The target is the late competence development protein ComFB from Gallaecimonas, or possibly one domain of it. Its site is largely helical, with aliphatic and aromatic side chains among charged residues, many of them aspartates.

Target sequence: MHLSDEIHNLVERLLLDELNQSPPDLPSEEWADLCCLVLNKVQPRYVRHDVDALYYMGDGDWDNLRRQIKAAIKESLDFLTSEGARH

Starting antibody Fv: VH: QVQLVQSGSELKKPGASVKVSCKASEYSFLTRFLNWVKQAPGQGFEWMGWILPIFPKSTYAQGFTGRFVFSLDTSVSTAYLQISSLKAEDTATYYCANIRGGPLKYWGQGTTVTVSS VL: DVVMTQTPPSLPVNPGEPASISCRSSQSLLDSDGNNILHWYLQKPGQSPQLLIYKVSNRASGVPDRFSGSGSGTDFTLKISWVEAEDVGVYFCSQIHNTRTTFGGGTKLEIK

Modelled complex:
């Protein structure tokens, strides 16, 4: 079994979408650092490859997850820009 | 709140292709299952499948696994149904309809595709 | 696939009289939570479908209380306690199983 073919972290997908819609003011080589920080701050939400579990998620659940991701992006950007300034 | 606006009706010859668009008016486009439904003249509905934009991921009903392709342009919150190698039996009104966890509550106005020789 | 059998296919009714439409599924629609995922739609002439009843008995927003739904398992009924001229159209039941939708064949309601 190849685990990456069978399950997906929904938080990862929403994070990538958010960054593409609102690219951070950050060098591209630091995007991986940003993603690691965000993914360590937001509880992962795993779904099966068939994504059927998402069919019944309500609007409130989606909105809450997006808010958590946006907050984590902001906090992580503040950390990375402070770290760079200290360097 | 949610509006689904479809492209205009089309007249096509057998063997041609058609691409029907469905534009959503809400930012939740990425996380809604967008369904396509066929209604042949004087007939009931056939569910064609859905697309979930965020991955993306599509599921097709059994009769719609060949000449039918769902696609997206997420930059304009638009889904597409493409039908290739058009046949007379493809003459129908095609609806997009959004769903999240329930019934098909939000329906587009329909796009009539007429295939005639 | 779950097959939905809808009866009658045509239903002429006098104004002010009740109407009843039946929908039967080829297998139970009862999910593990005890819910039946069965919906009713109305397509008025020249319009796209509109949701009437969801999850057997819940009226959609703006639907008059003269519309009611009932049933469980494989047998479901839509009732109109009195028919008005605006109720003319084709009524469809639908179900969702494993994210796949199927529809009943429709019932054309007409005023006599």

All structures and outcomes described here are computed, not measured. Numbering is sequential along each chain; binder residues are marked VH or VL, and unmarked residues belong to the target.

Initially, VH Phe33, VH Trp50, VH Ile99, VL Ile96 and VL Thr99 gather around Tyr55. In CDR-H2, VH Ile54 and VH Phe55 meet the helix bearing Arg13, while VH Arg32 and VH Arg100 form salt bridges with Asp59. Each trial is compared with the parent sequence, the best design up to that point.

Trial 1 combines VH R32F, F33S, F55G and R100K, and the modelled interface deteriorates sharply. No reliable pose emerges. Both arginines paired with Asp59 and two rings contacting Leu54 are removed together, so no single replacement can be blamed.

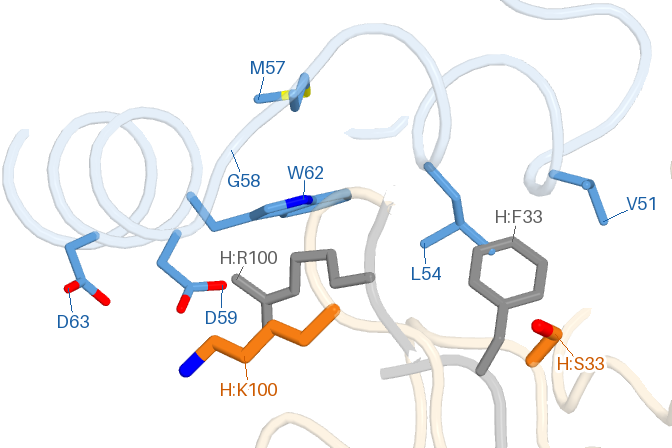
VH R100K and F33S near Val51, Leu54, Asp59 and Trp62, with old side chains gray, new ones orange and target residues blue. Dashes in these pictures mark polar contacts in a single prediction; the text counts only contacts that most of the models share.

Trial 2, VH F55L, is predicted to strengthen binding. Leucine keeps the His8 contact and the backbone hydrogen bond to Arg13 but gives up the ring's packing against Arg13, Val51 and Leu54. Meanwhile VH Phe33 reaches Val51 and VH Ile54 reaches Leu10, suggesting that the smaller residue lets its neighbours settle closer. The replacement is carried forward.

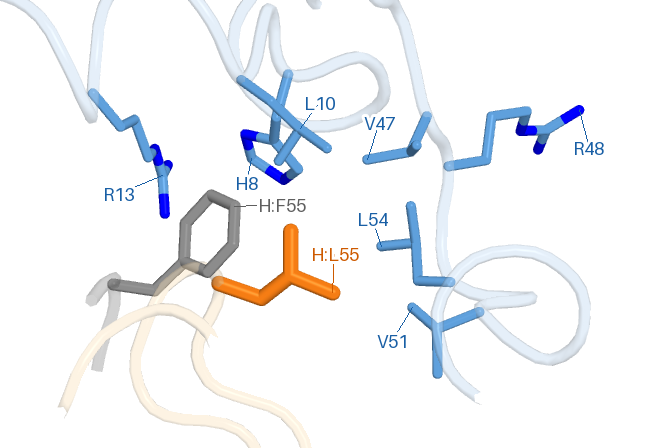
VH F55L beside His8, Arg13, Val51 and Leu54.

In trial 3, VH F33R with VL I96L is predicted to bind far worse. Both original residues contact Tyr55, and the variant cannot be placed with confidence. A charge against Val51, Leu54 and Tyr55 is a plausible cause, although the VL replacement may contribute.

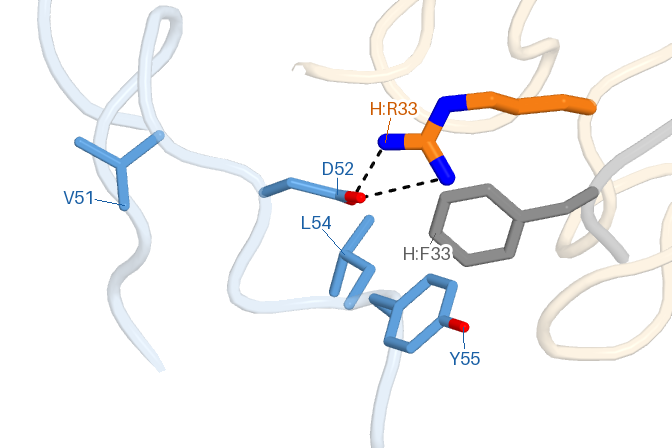
VH F33R with Val51, Asp52, Leu54 and Tyr55.

Trial 4 pairs VH L55A with VL N98L and is predicted to weaken binding. Alanine retains the backbone bond to Arg13 but loses His8, and VH Phe33 loses Val51. VL residue 98 only grazes Tyr56 in either form, so the shortened VH side chain is the likelier cause.

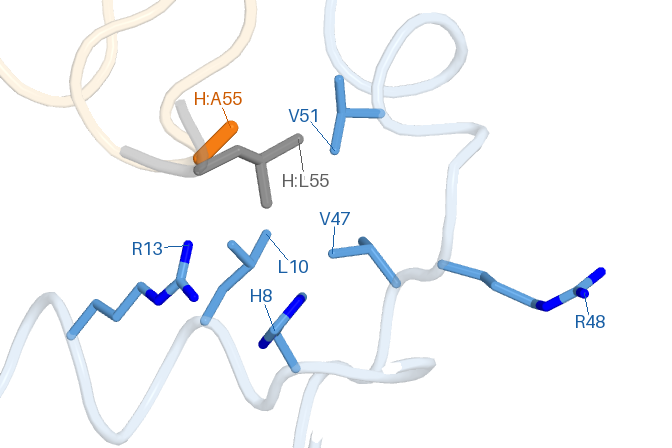
VH L55A near His8, Arg13 and Val51.

With VH I99V in trial 5, predicted binding is essentially unchanged. Valine, one carbon smaller, still rests against Tyr55. The VH Arg100 contact with Trp62 and the VH Gly101 backbone bond to Tyr55 disappear at no evident cost. The parent sequence is retained.

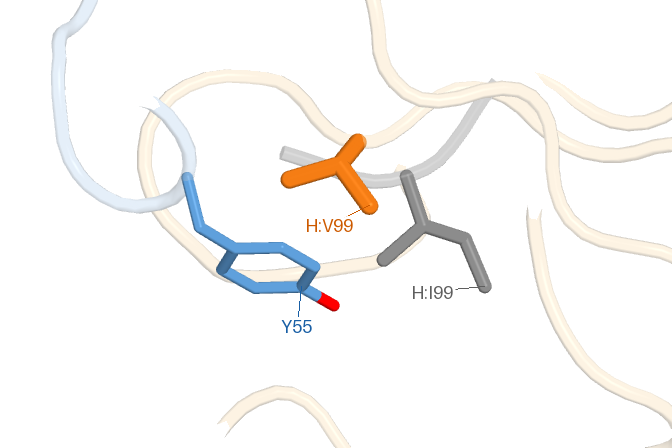
VH I99V beside Tyr55.

Trial 6 introduces VH Y27W, T31S and F33K with VL N98H; the modelled interface deteriorates greatly. In the parent sequence, VH Tyr27 contacts Arg66, VH Thr31 contacts Trp62, and VH Phe33 covers Val51, Leu54 and Tyr55. The variant has no dependable pose. Lysine probably suits that nonpolar patch poorly, but its effect is not isolated.

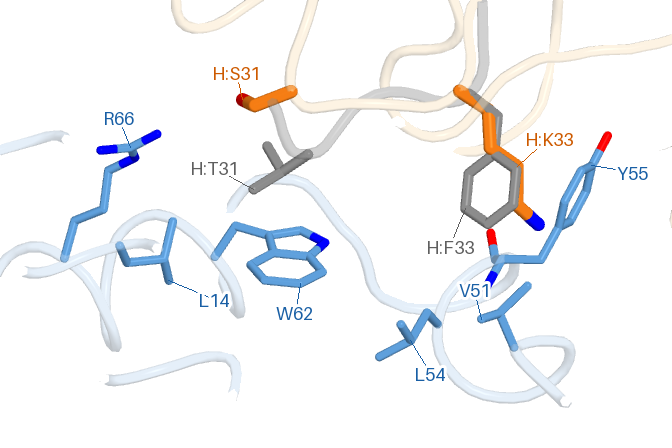
VH F33K and T31S, laid onto the parent's pose, near Val51, Leu54, Tyr55 and Trp62.

Trial 7, comprising VH R32I, L52I, K57D and G101F, is predicted to bind much worse. The original residues supply a salt bridge to Asp59, packing against Val51, and hydrogen bonds to the backbones of His49 and Tyr55. Without a credible pose, the effects of altered charge and added bulk cannot be separated.

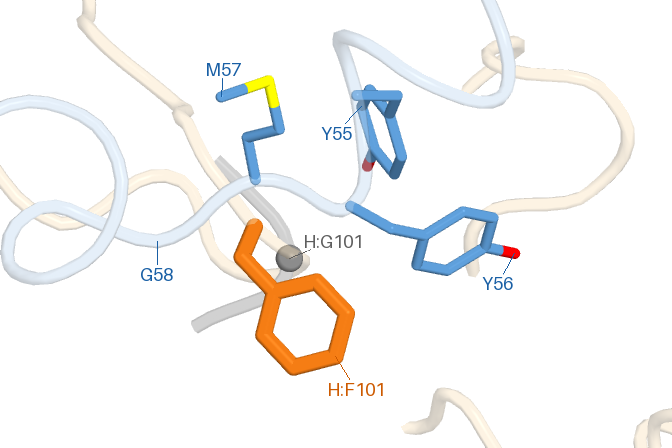
VH G101F alongside Tyr55, Tyr56, Met57 and Gly58.

Trial 8 combines VH R100N with VL D31H, I96V and T99M, and the modelled interface improves. VH Asn100 trades the arginine's salt bridge and Trp62 contact for hydrogen bonds to the side chain and backbone of Asp59. VL Met99 keeps Asp52 and Tyr55 and, being longer, also reaches Val51. VL Val96 stays on Tyr55, VL His31 brushes Tyr56, and VH Gly101 loses its backbone bond to Tyr55. The new hydrogen bonds and wider nonpolar coverage may both help; all four replacements enter the parent sequence.

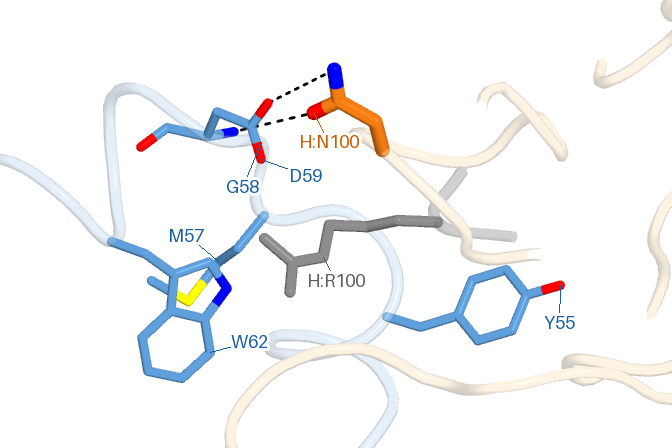
VH R100N near Gly58, Asp59 and Trp62.

In trial 9, VH L55F and G101E are predicted to weaken binding. The restored ring touches His8, Val47, Val51 and Leu54, but the backbone bond to Arg13 is lost. VH Glu101 gains a backbone bond to Met57 and contact with Gly58. Trial 2 points to phenylalanine as the likely liability, despite its broader contacts.

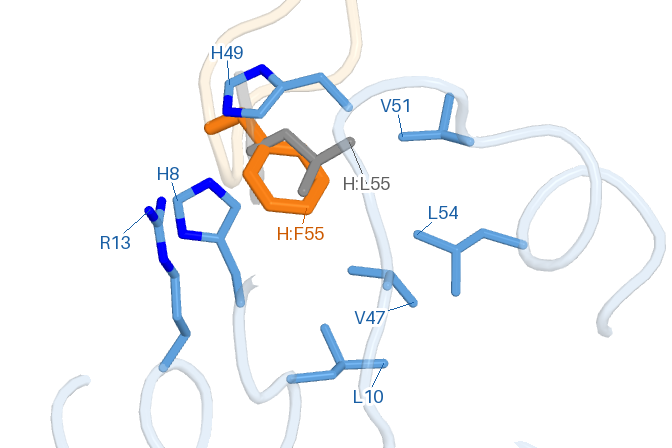
VH L55F among His8, Arg13, Val47, Val51 and Leu54.

Trial 10, VH I99V with G101E, is predicted to bind better. Valine preserves the Tyr55 contact. Where glycine only skims the target, VH Glu101 lies against Gly58 and bonds backbone to backbone with Met57, apparently outweighing the nearby like charge of Asp61. Because VH I99V is neutral in an earlier parent, glutamate may be the main contributor, though it is never tested alone. Both replacements are kept.

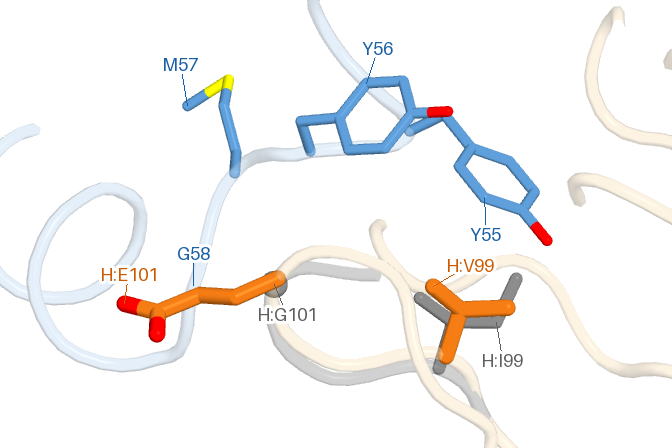
VH G101E and I99V beside Tyr55, Met57 and Gly58.

With VH I54T and L55S in trial 11, the modelled interface deteriorates severely. Threonine keeps Arg13 but loses Leu10 and Leu14, serine leaves His8, and both backbone bonds to Arg13 vanish. Small polar residues seem unable to hold CDR-H2 on this helix, and a new salt bridge from VH Lys105 to Asp59 does not compensate.

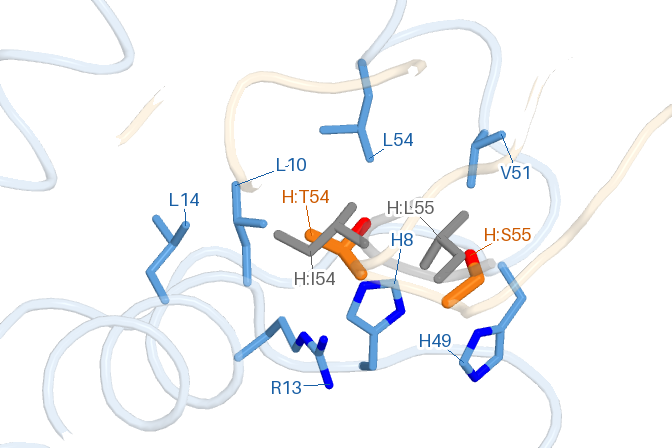
VH I54T and L55S near His8, Leu10, Arg13 and Leu14.

Trial 12 pairs VH R32L with VL N98P and is predicted to bind worse. Leucine reproduces neither the Asp59 salt bridge nor the Trp62 packing, which probably explains the loss. VL residue 98 makes no stable contact before or after, although proline could reshape its loop.

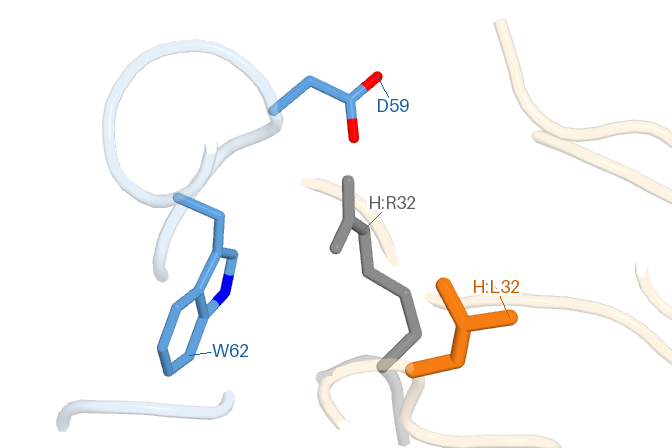
VH R32L with Asp59 and Trp62.

In trial 13, VH I54Y and L55E are predicted to weaken binding greatly. Tyrosine keeps Leu10 and Arg13 but exchanges Leu14 for His8 and Leu54. Glutamate loses the leucine's His8 contact and Arg13 bond, and VH Lys57 leaves Val51. Bulk, charge or both may displace the loop.

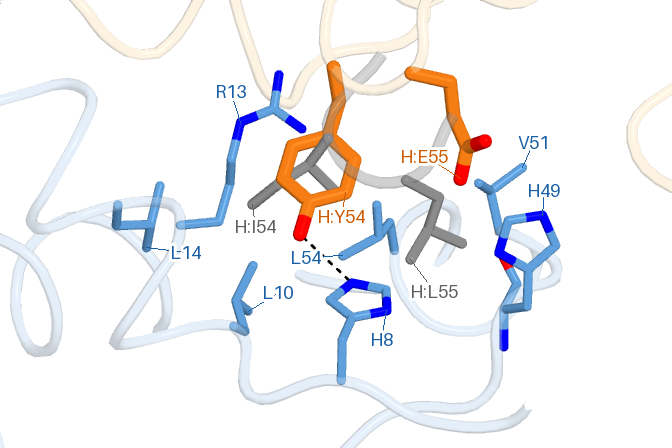
VH I54Y and L55E near His8, Leu10, Arg13, Leu14 and Leu54.

Trial 14 makes the single replacement VH F33W, and the modelled interface deteriorates sharply. Tryptophan still contacts Val51, Leu54 and Tyr55, yet VH Arg32 loses Trp62, and VH Asn100 and VH Glu101 lose their bonds to the target backbone. The larger ring may fit only by pushing neighbouring residues away.

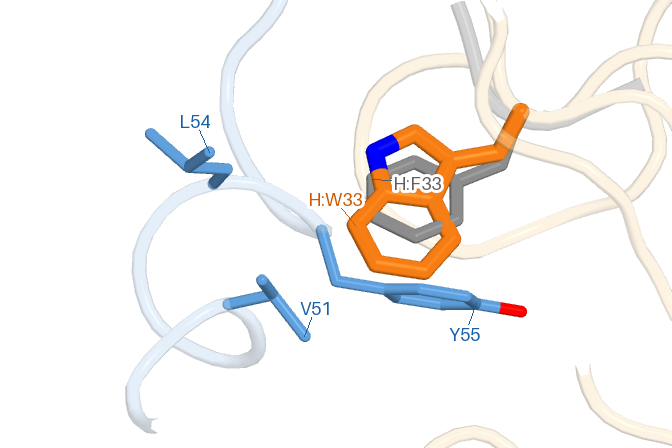
VH F33W against Val51, Leu54 and Tyr55.

Trial 15, VH I54K, is predicted to bind far worse. Isoleucine rests on Leu10, Arg13 and Leu14, whereas the lysine variant yields no trustworthy pose. A positive charge is presumably costly beside two leucines and an arginine.

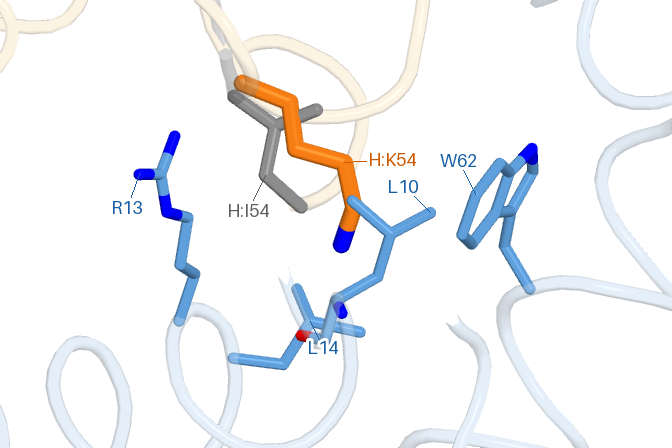
VH I54K, laid onto the parent's pose, near Leu10, Arg13 and Leu14.

With VH I54F in trial 16, the modelled interface deteriorates greatly. Like tyrosine, phenylalanine loses Leu14 and gains Leu54. VH Leu55 also loses its bond to Arg13, and VH Arg32 its Trp62 contact. Hydrophobicity alone thus appears insufficient; the shape of isoleucine seems to matter too.

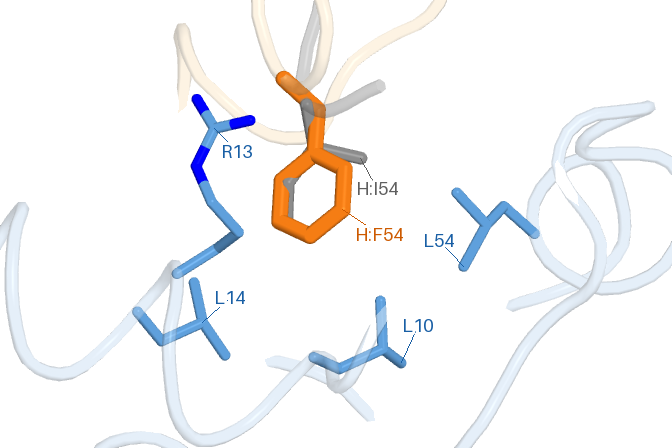
VH I54F among Leu10, Arg13, Leu14 and Leu54.

In trial 17, VH F33D is predicted to weaken binding severely. No convincing pose remains. Aspartate removes the ring that covers Val51, Leu54 and Tyr55, and burying a carboxylate there would probably strip it of water without offering a partner charge.

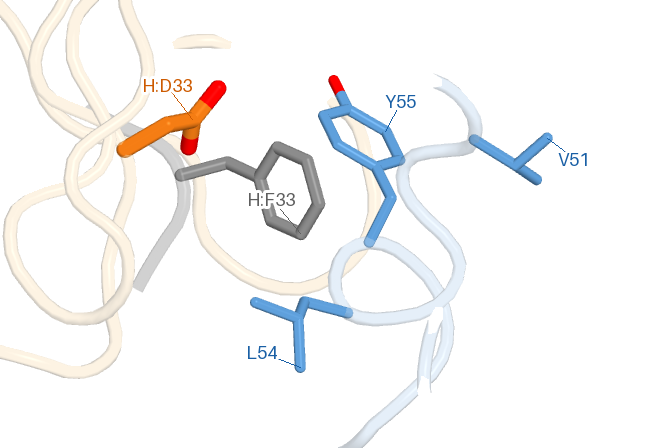
VH F33D with Val51, Leu54 and Tyr55.

Trial 18, VH L55M, is predicted to bind about as well as the parent sequence. Methionine keeps the backbone bond to Arg13 and contacts Val47 and Val51 instead of His8, suggesting some freedom for nonpolar chains of similar size. Leucine is retained.

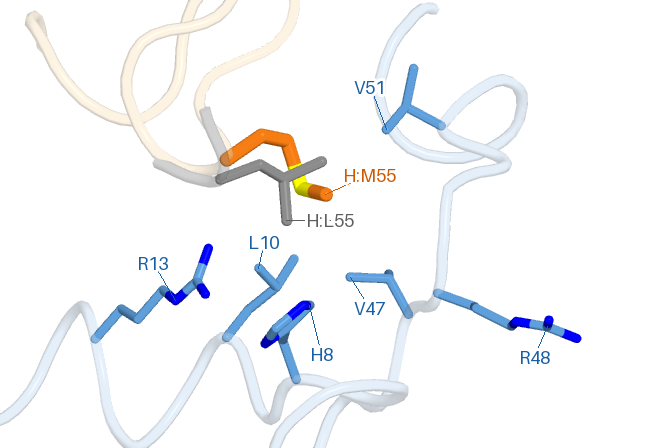
VH L55M near His8, Arg13, Val47 and Val51.

The best design overall is that of trial 10: VH: QVQLVQSGSELKKPGASVKVSCKASEYSFLTRFLNWVKQAPGQGFEWMGWILPILPKSTYAQGFTGRFVFSLDTSVSTAYLQISSLKAEDTATYYCANVNEGPLKYWGQGTTVTVSS VL: DVVMTQTPPSLPVNPGEPASISCRSSQSLLHSDGNNILHWYLQKPGQSPQLLIYKVSNRASGVPDRFSGSGSGTDFTLKISWVEAEDVGVYFCSQVHNMRTTFGGGTKLEIK

It carries VH F55L, I99V, R100N and G101E with VL D31H, I96V and T99M. It is predicted to bind far better than the starting Fv, with moderate confidence in the modelled interface.

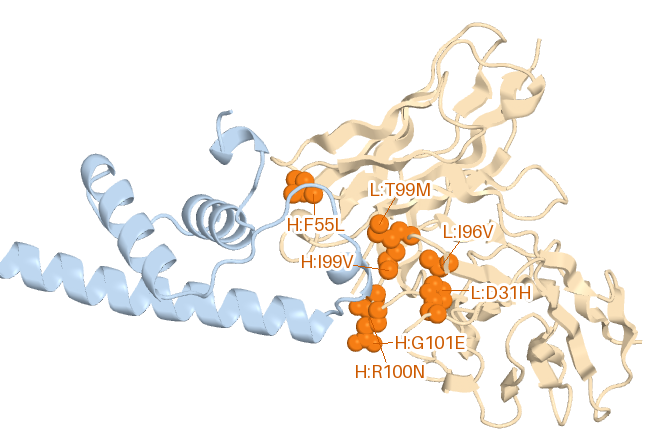
The final complex, with the target pale blue, the binder pale orange and side chains that differ from the start as orange spheres.

Against this target, the predictions favor two closely fitted nonpolar anchors: VH Phe33 on Val51, Leu54 and Tyr55, and VH Ile54 on Leu10, Arg13 and Leu14. At VH position 55 they favor leucine or methionine, with the backbone bonded to Arg13; phenylalanine does less well, and alanine probably does too. VH Val99, VL Val96 and VL Met99 complete the nonpolar packing around Tyr55, with isoleucine comparable at VH position 99 where tested alone.

At the polar edge, the favored design pairs VH Arg32 with Asp59 and bonds VH Asn100 and VH Glu101 to the backbones of Asp59 and Met57, although the evidence for these positions comes only from combined replacements. The predictions argue against charge or larger rings at either anchor, against small polar residues at VH positions 54 and 55 together, and against extra local contacts that come at the expense of backbone hydrogen bonds to Arg13.